# Designing a minibinder for protein-L-isoaspartate O-methyltransferase

The target is protein-L-isoaspartate O-methyltransferase from Saprospira.

Target sequence: MQDTYRHKGMRRKLLQQLQKNAAFRPEVLAAIGSLPRHFFVDSAFEELAYKDQALPIGGGQTLSQPSTVAWQCSLLELSAGQRILEIGTGSGYQAAILQRMGAELDTYERQEALQLAAKKRFDALKLENLRSYFGDASELPLAEPPYDGILMSCAAEQIPKQLLARLKIGGRMVLPLLYQEQQRMFVVERKGEKTFEYEDCGPCRFVPFLKGALPVQRK

Starting binder: MKKKLVLRPIKITVDEDDPLVKITFRLSIEDDDDDDNSIDFEVELSKPEALILYKIVSAYLKDFDDDDDDFKFAMNILFLFSFVFGL

Predicted complex (target, then binder):
């Protein structure tokens, strides 16, 4: 529950490793260095929080490797003040990174138990300009105005056209796509009203995108 | 010793009103780790030509049902086309 001198040391060491990759933008690395990643994992995994590895968070879901978070956030090319939509709040760590980078963030989680836990972390860290929603964002009306960027933390089998329609011109969507058991990270840029550019950025591994919402049991 | 060229599609641009699809390819030398030895270039195909190519290559890949190296280089085109055209 504390951000100790030892945690700060482990986090600095992780940053030194991540800085070796020229694809990771400096502002993303700064956000990673400013946030206590170990707050977003089960206490049993606290000692592993600053290793570059994925960690379980319950509900069949994972917290992505720090390098994967750095990669996705860098591909988004976020500027402070931009409106960002995140699909798959998970533990809330990536949402906190985006918020620290200056995003006005809407984040959706289909598993209510995960959404409630993430919201408690956002409240405890006093993260402003971050709105946390329970539900399936592909089925819910999205806020107006449209988004400068969209980030998916789960692999889709097809490009979610209803989400693409919510991008501003010049906006970017970063998502893993799954085809025949291969996953690859894609950036989709809206170049004009009817013009989209699709870039294959390389292999990745994410949990699948699932439709529908999974509320907590009330009994 | 002969060097093999590797061609990979890396980017595709689609405009609903443009009859042409633009594909950026990266041409590199197999087993060469030097990024300075690759070239990116853009090719234009009509949307019917792109779809026909996808369907032909997809049919041949099903027939072989194995790890044939000759078809691995085309998979990136098929991957991109499948997501862009909803196939």
């Amino acid at each position: 529950m504390q951000d100790t001198y030892r945690h700060k040391g482990m986090r600095r060491k992780l940053l030194q490793q991540l800085q070796k990759n020229a694809a990771f933008r400096p502002e993303v690395l700064a956000a990673i260095g400013s946030l206590p990643r170990h707050f977003f994992v089960d206490s049993a995994f606290e000692e592993l929080a600053y290793k570059d590895q994925a960690l379980p968070i319950g509900g069949g879901q994972t917290l992505s490797q720090p390098s994967t978070v750095a990669w996705q956030c860098s591909l988004l090319e976020l500027s402070a003040g931009q409106r960002i939509l995140e699909i798959g709040t998970g533990s809330g760590y990536q949402a906190a990174i985006l918020q620290r980078m200056g995003a006005e963030l809407d984040t959706y989680e289909r598993q209510e138990a995960l959404q409630l836990a993430a919201k408690k972390r956002f409240d405890a860290l006093k993260l402003e300009n971050l709105r946390s929603y329970f539900g399936d964002a592909s089925e819910l009306p999205l806020a107006e105005p449209p988004y400068d960027g969209i980030l998916m933390s789960c692999a889709a089998e097809q490009i979610p056209k209803q989400l693409l329609a919510r991008l501003k011109i010049g906006g970017r969507m970063v998502l893993p796509l799954l085809y025949q058991e291969q996953q690859r990270m894609f950036v989709v840029e809206r170049k004009g009203e009817k013009t989209f550019e699709y870039e294959d950025c390389g292999p990745c591994r994410f949990v699948p995108f699932l439709k529908g919402a999974l509320p907590v049991q009330r009994k | 010793m002969k060097k093999k060229l590797v061609l990979r599609p890396i980017k595709i641009t689609v405009d609903e009103d443009d009859p042409l699809v633009k594909i950026t390819f990266r041409l590199s030398i197999e087993d060469d780790d030097d990024d300075d030895n690759s070239i990116d270039f853009e090719v234009e195909l009509s949307k019917p030509e792109a779809l026909i190519l996808y369907k032909i290559v997809s049919a041949y890949l099903k027939d072989f049902d194995d790890d044939d190296d000759d078809f691995k280089f085309a998979m990136n085109i098929l991957f991109l086309f499948s997501f862009v055209f909803g196939l």

All structures and binding changes here are computed predictions, not measurements.

## Isoleucine 10 to proline, aspartate 15 to arginine, aspartate 17 to glutamate

Is this mutant predicted to bind at least as well as the parent sequence?

Result: No, it falls short, and no reliable bound arrangement emerges. In the parent sequence, the binder's first strand runs along a target strand, with Ile10 hydrogen-bonding backbone to backbone with target Asp200. Binder Asp15 hydrogen-bonds to target Thr195, and Asp17, in the following loop, forms a salt bridge with target Lys194. Proline lacks a backbone NH and may disrupt the pairing, though any of the edits could be responsible.

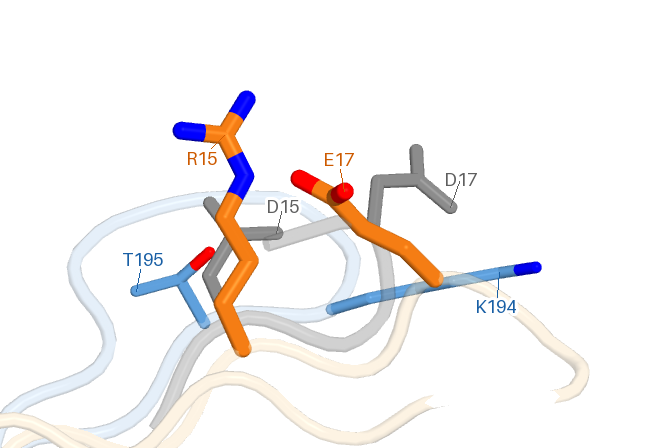
Aspartate 15 to arginine and aspartate 17 to glutamate near target Lys194 and Thr195, with old side chains gray, new ones orange and target residues blue. These views use one predicted model apiece and draw its polar contacts as dashes; the text goes by what most predictions agree on, which may be fewer bonds.

## Lysine 72 to glutamine, leucine 78 to phenylalanine

How do these edits affect predicted complex formation?

Result: Complex formation is favoured, and this mutant becomes the parent sequence. Both positions lie in the binder's second helix. Phe78 rests against target Tyr179, which leucine did not steadily reach, while neither residue at 72 holds a lasting contact. The meeting of aromatic rings plausibly helps, but the edits are not tested separately.

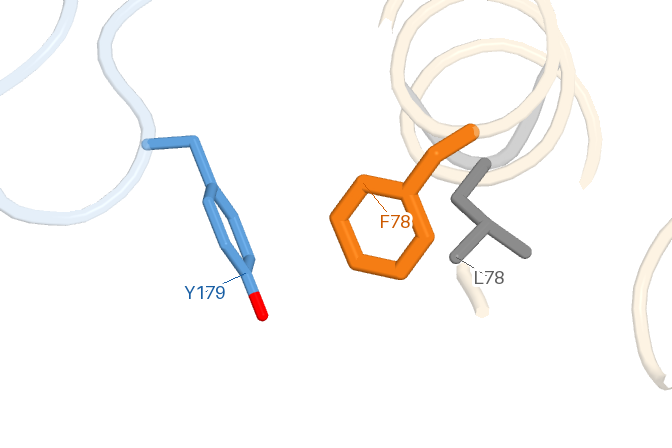
Leucine 78 to phenylalanine, with target Tyr179.

## Threonine 13 to tyrosine, glutamate 16 to lysine, phenylalanine 79 to lysine

Is any binding benefit expected?

Result: None. The edits are a large predicted liability, leaving no dependable placement. Binder Thr13 only grazes the target, but Glu16 makes a backbone hydrogen bond with target Lys194, and Phe79 lies against target Tyr179, Gln182 and Arg184. Both new lysines would bring positive charge near positive target residues, a possible cause.

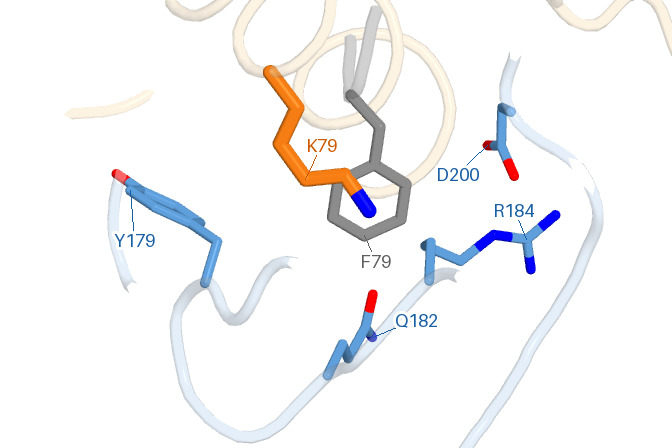
Phenylalanine 79 to lysine, with target Tyr179, Gln182, Arg184 and Asp200.

## Isoleucine 12 to lysine

Does this mutant at least match the parent sequence in predicted binding?

Result: No, it does worse, and the model cannot place it confidently. Binder Ile12 pairs its backbone with target Tyr198. Lysine could make the same bond, so the loss suggests that this strand position needs a nonpolar side chain.

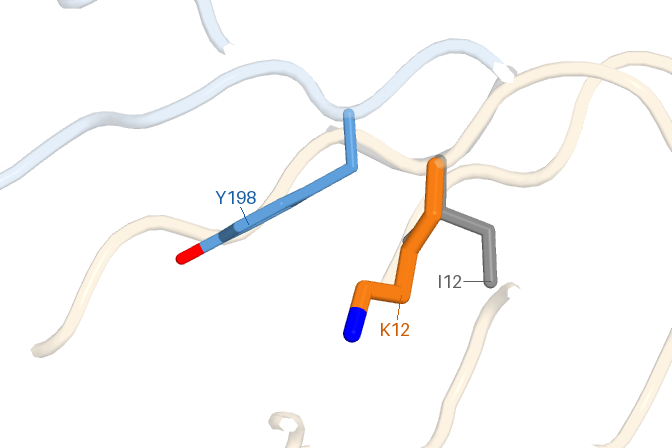
Isoleucine 12 to lysine, with target Tyr198.

## Lysine 11 to arginine, isoleucine 12 to tyrosine, glutamate 16 to methionine

What is the predicted effect on complex formation?

Result: It is strongly disfavoured, with no trustworthy bound structure. Binder Lys11 forms a salt bridge with target Glu197, while Ile12 and Glu16 bond to the target's backbone. Arginine keeps the charge, so the bulky tyrosine or the loss of glutamate near target Lys194 seems a likelier cause.

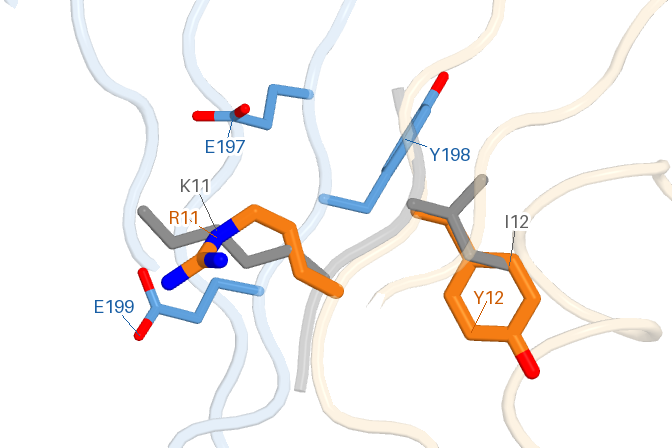
Lysine 11 to arginine and isoleucine 12 to tyrosine, with target Glu197, Tyr198 and Glu199.

## Isoleucine 12 to methionine, phenylalanine 78 to histidine, phenylalanine 79 to leucine

Do these edits offer any binding benefit?

Result: Yes, a predicted benefit, and all are carried forward. Binder Met12 keeps the backbone bond to target Tyr198. His78 still lies against target Tyr179, and its polar ring adds a hydrogen bond that phenylalanine cannot make. The smaller Leu79 keeps Tyr179 but gives up target Gln182 and Arg184. The new bond may help, though the credit cannot be divided.

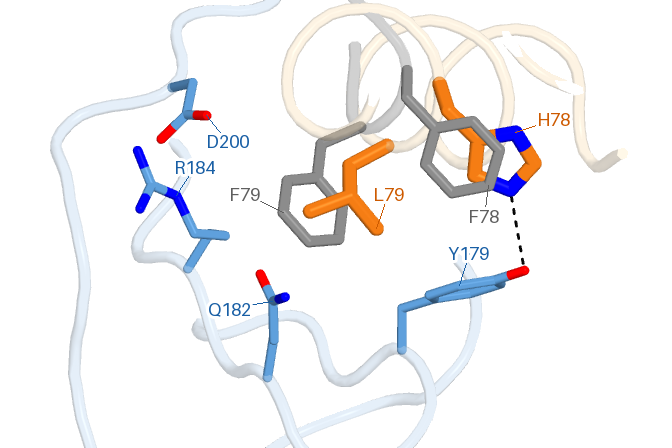
Phenylalanine 78 to histidine and phenylalanine 79 to leucine, with target Tyr179, Gln182, Arg184 and Asp200.

## Isoleucine 10 to lysine, threonine 13 to isoleucine, aspartate 40 to glutamate

Does this mutant clear the bar set by the parent sequence?

Result: It roughly matches it in predicted binding, and the parent sequence stays. Binder Lys10 keeps the backbone bond and adds a salt bridge to target Glu199. Ile13 trades threonine's hydrogen bond to target Glu197 for nonpolar contact. Position 40, in the third strand, stays off the interface. The gain and loss may cancel, or both may matter little.

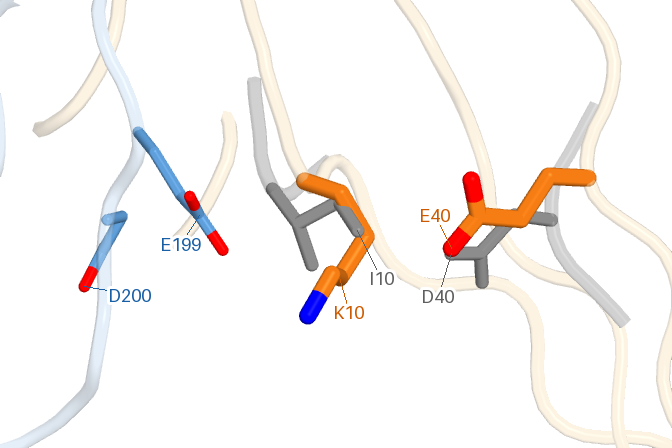
Isoleucine 10 to lysine and aspartate 40 to glutamate, with target Glu199 and Asp200.

## Methionine 12 to leucine, threonine 13 to valine

How is complex formation expected to respond?

Result: It is favoured, giving a new parent sequence. Binder Leu12 preserves the pairing with target Tyr198, and Val13 leans on target Glu197 instead of hydrogen-bonding to it. Valine suits strands and may steady this one. The helix contacts also shift: binder Gln72 hydrogen-bonds to target Gln182 and Met75 reaches target Tyr179 and Gln180, while Phe83 leaves target Leu178 and Tyr179.

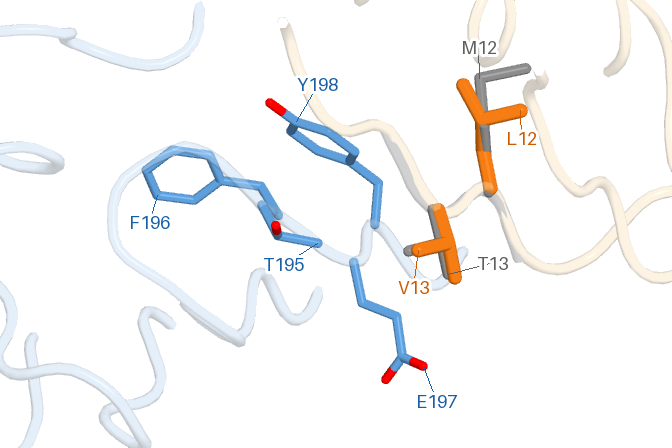
Methionine 12 to leucine and threonine 13 to valine, with target Thr195, Phe196, Glu197 and Tyr198.

## Leucine 12 to tyrosine, glutamate 16 to methionine, asparagine 76 to aspartate

Is there a predicted binding benefit here?

Result: None. The mutant fares far worse and finds no convincing position on the target. Binder Leu12 and Glu16 both support the strand pairing, while helix residue Asn76 just brushes target Arg184 and Asp200. Tyrosine 12 and methionine 16 again appear together in a large loss, which casts suspicion on them without separating them.

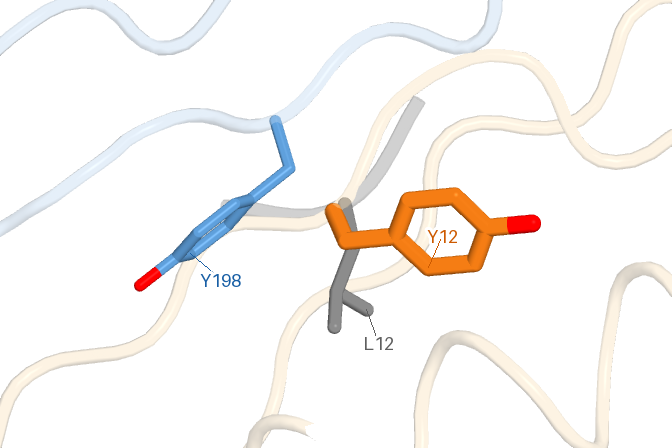
Leucine 12 to tyrosine, with target Tyr198.

## Leucine 12 to tyrosine, leucine 79 to valine, leucine 80 to methionine

Is predicted binding at least as good as for the parent sequence?

Result: No, it falls far short. Binder Tyr12 keeps its backbone bond and adds side-chain contact with target Tyr198, but binder Phe83 loses that ring and Lys11 loses its salt bridge. The shorter Val79 no longer reaches target Phe186, which Met80 touches as leucine did. Tyrosine may be crowding its neighbours.

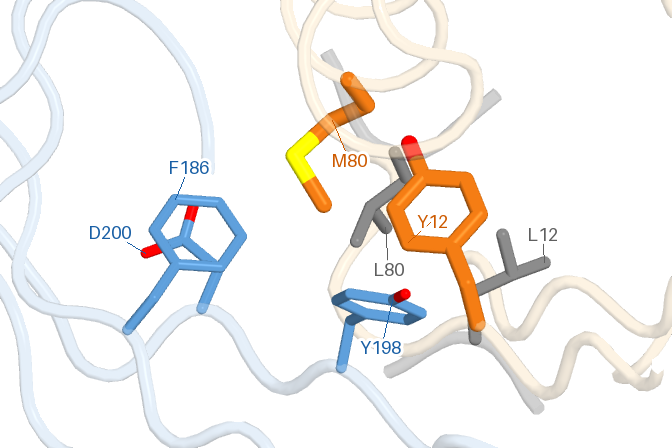
Leucine 12 to tyrosine and leucine 80 to methionine, with target Phe186, Tyr198 and Asp200.

## Isoleucine 10 to lysine, glutamate 16 to tryptophan, methionine 75 to leucine

What does the model predict for complex formation?

Result: It is strongly disfavoured. Binder Lys10 keeps only its backbone bond. Trp16 retains its own and gains contact with target Phe196 and a hydrogen bond to target Tyr198. However, Leu75 loses methionine's hold on target Tyr179 and Gln180, and the bond from binder Gln72 to target Gln182 disappears. A loosened helix may outweigh what tryptophan adds.

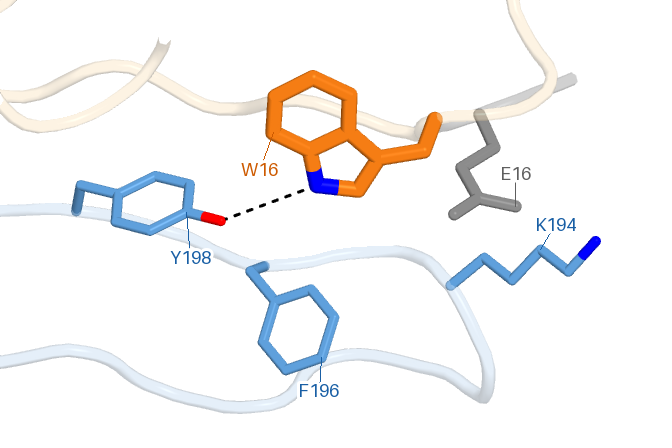
Glutamate 16 to tryptophan, with target Lys194, Phe196 and Tyr198.

## Isoleucine 10 to lysine, leucine 12 to isoleucine, valine 14 to isoleucine

Does binding stand to gain from these edits?

Result: No, they are a predicted liability. All keep their backbone bonds, to target Asp200, Tyr198 and Phe196 respectively. Lys10 adds a hydrogen bond to the Asp200 backbone, and both isoleucines touch Tyr198. Yet the binder's helix loses contacts with target Gln180, Gln182 and Phe186, perhaps because the altered strand changes how it sits.

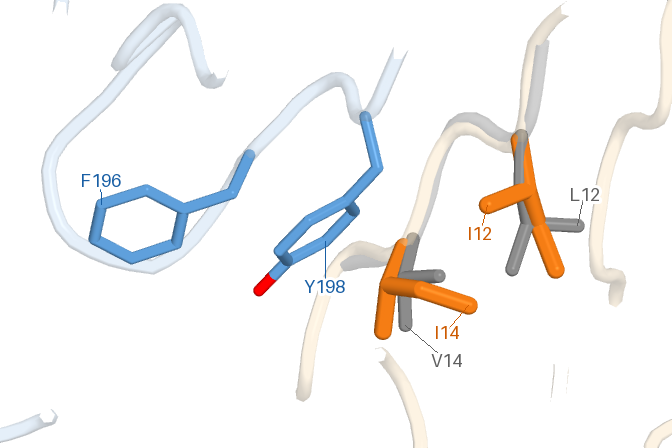
Leucine 12 to isoleucine and valine 14 to isoleucine, with target Phe196 and Tyr198.

## Serine 82 to arginine

Can this mutant equal the parent sequence in predicted binding?

Result: Yes, and it surpasses it, so the edit is kept. Binder Ser82, late in the second helix, scarcely reaches target Tyr179. Arginine lies along target Ile159 and Tyr179 and hydrogen-bonds to the backbone of target Glu157. Its long nonpolar stem and polar tip probably explain the gain, which comes even though binder His78 loses its hydrogen bond to Tyr179.

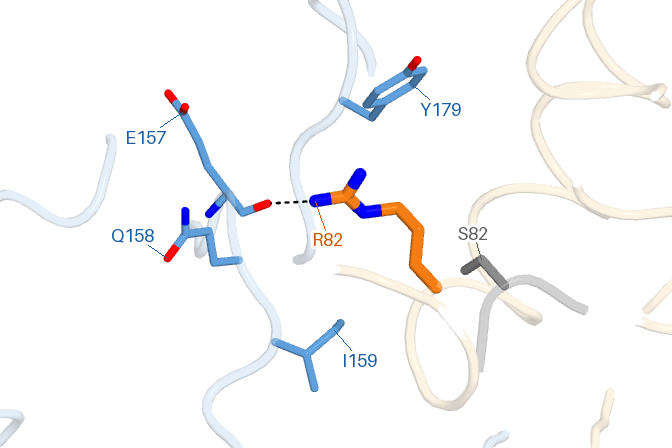
Serine 82 to arginine, with target Glu157, Gln158, Ile159 and Tyr179.

## Leucine 12 to tyrosine

What happens to predicted complex formation?

Result: It is strongly disfavoured, and here tyrosine alone is responsible. Like leucine, it bonds to the backbone of target Tyr198 and touches its side chain, so direct contacts do not explain the loss. Binder Leu79 shifts from target Leu177 and Arg184 to Tyr179, suggesting that the larger ring disturbs the helix.

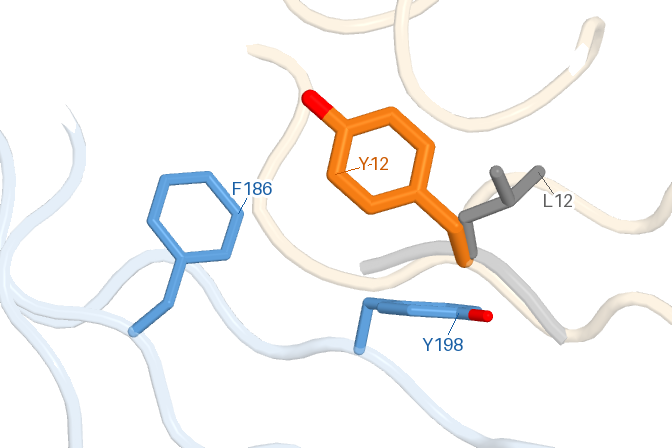
Leucine 12 to tyrosine, with target Phe186 and Tyr198.

## Isoleucine 10 to valine, valine 57 to serine, asparagine 76 to glutamate

Should any binding benefit follow?

Result: Yes, a predicted benefit, and the edits are kept. Binder Val10 preserves the backbone bond to target Asp200, and position 57, in the first helix, makes no steady contact either way. Glu76 turns asparagine's glancing contact with target Arg184 into a salt bridge, despite the like charge of nearby Asp200. That bridge is a plausible but unisolated cause.

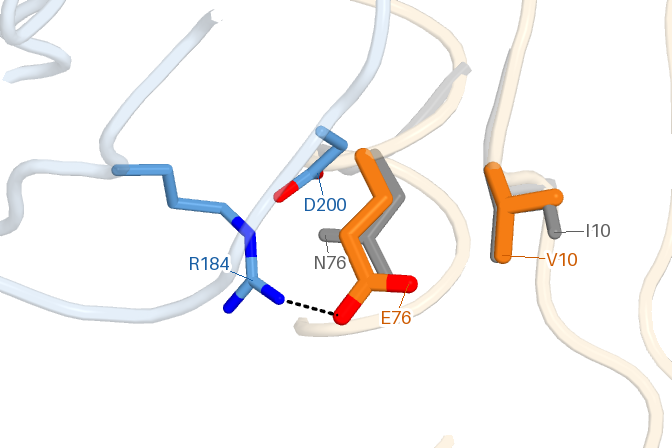
Isoleucine 10 to valine and asparagine 76 to glutamate, with target Arg184 and Asp200.

## What this target wants from a binder

The last mutant is the best overall, with a confidently modelled interface and far better predicted binding than the starting design.

Final binder: MKKKLVLRPVKLVVDEDDPLVKITFRLSIEDDDDDDNSIDFEVELSKPEALILYKISSAYLKDFDDDDDDFQFAMEIHLLFRFVFGL

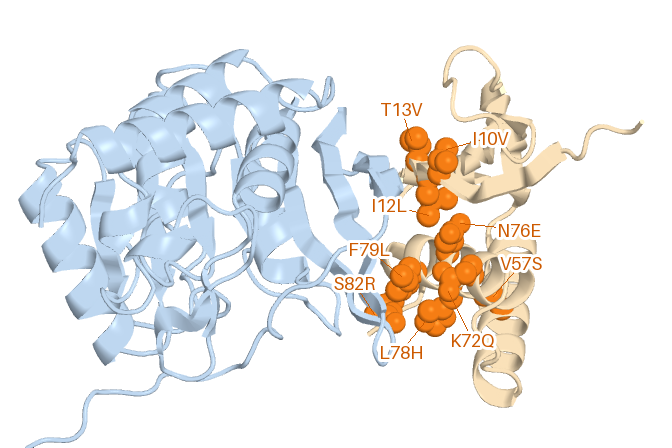
The final complex, with the target pale blue, the binder pale orange and side chains that differ from the start as orange spheres.

The predictions favour a strand and loop whose positions 10, 12, 14 and 16 pair with the backbone of target Asp200, Tyr198, Phe196 and Lys194. Position 12 suits a medium-sized nonpolar side chain such as leucine, and the best design has valines at 10, 13 and 14. Binder Lys11 and Asp17 complement the charges of target Glu197 and Lys194.

On the helix, the predictions favour nonpolar Leu79, Leu80 and Phe83 over the target patch formed by Leu177, Phe186 and Tyr198, with Met75 and a ring at 78 against target Tyr179. Around this patch, binder Gln72 bonds to target Gln182, Glu76 pairs with target Arg184, and a long arginine at 82 reaches the target's backbone.

The clearest things to avoid are tyrosine and lysine at binder position 12. Proline at 10, replacing Glu16 or Met75, and lysine or valine at 79 are also suspect, though they appear only alongside other edits. Extra contacts along the strand bring no predicted gain in mutants where the helix loses its hold.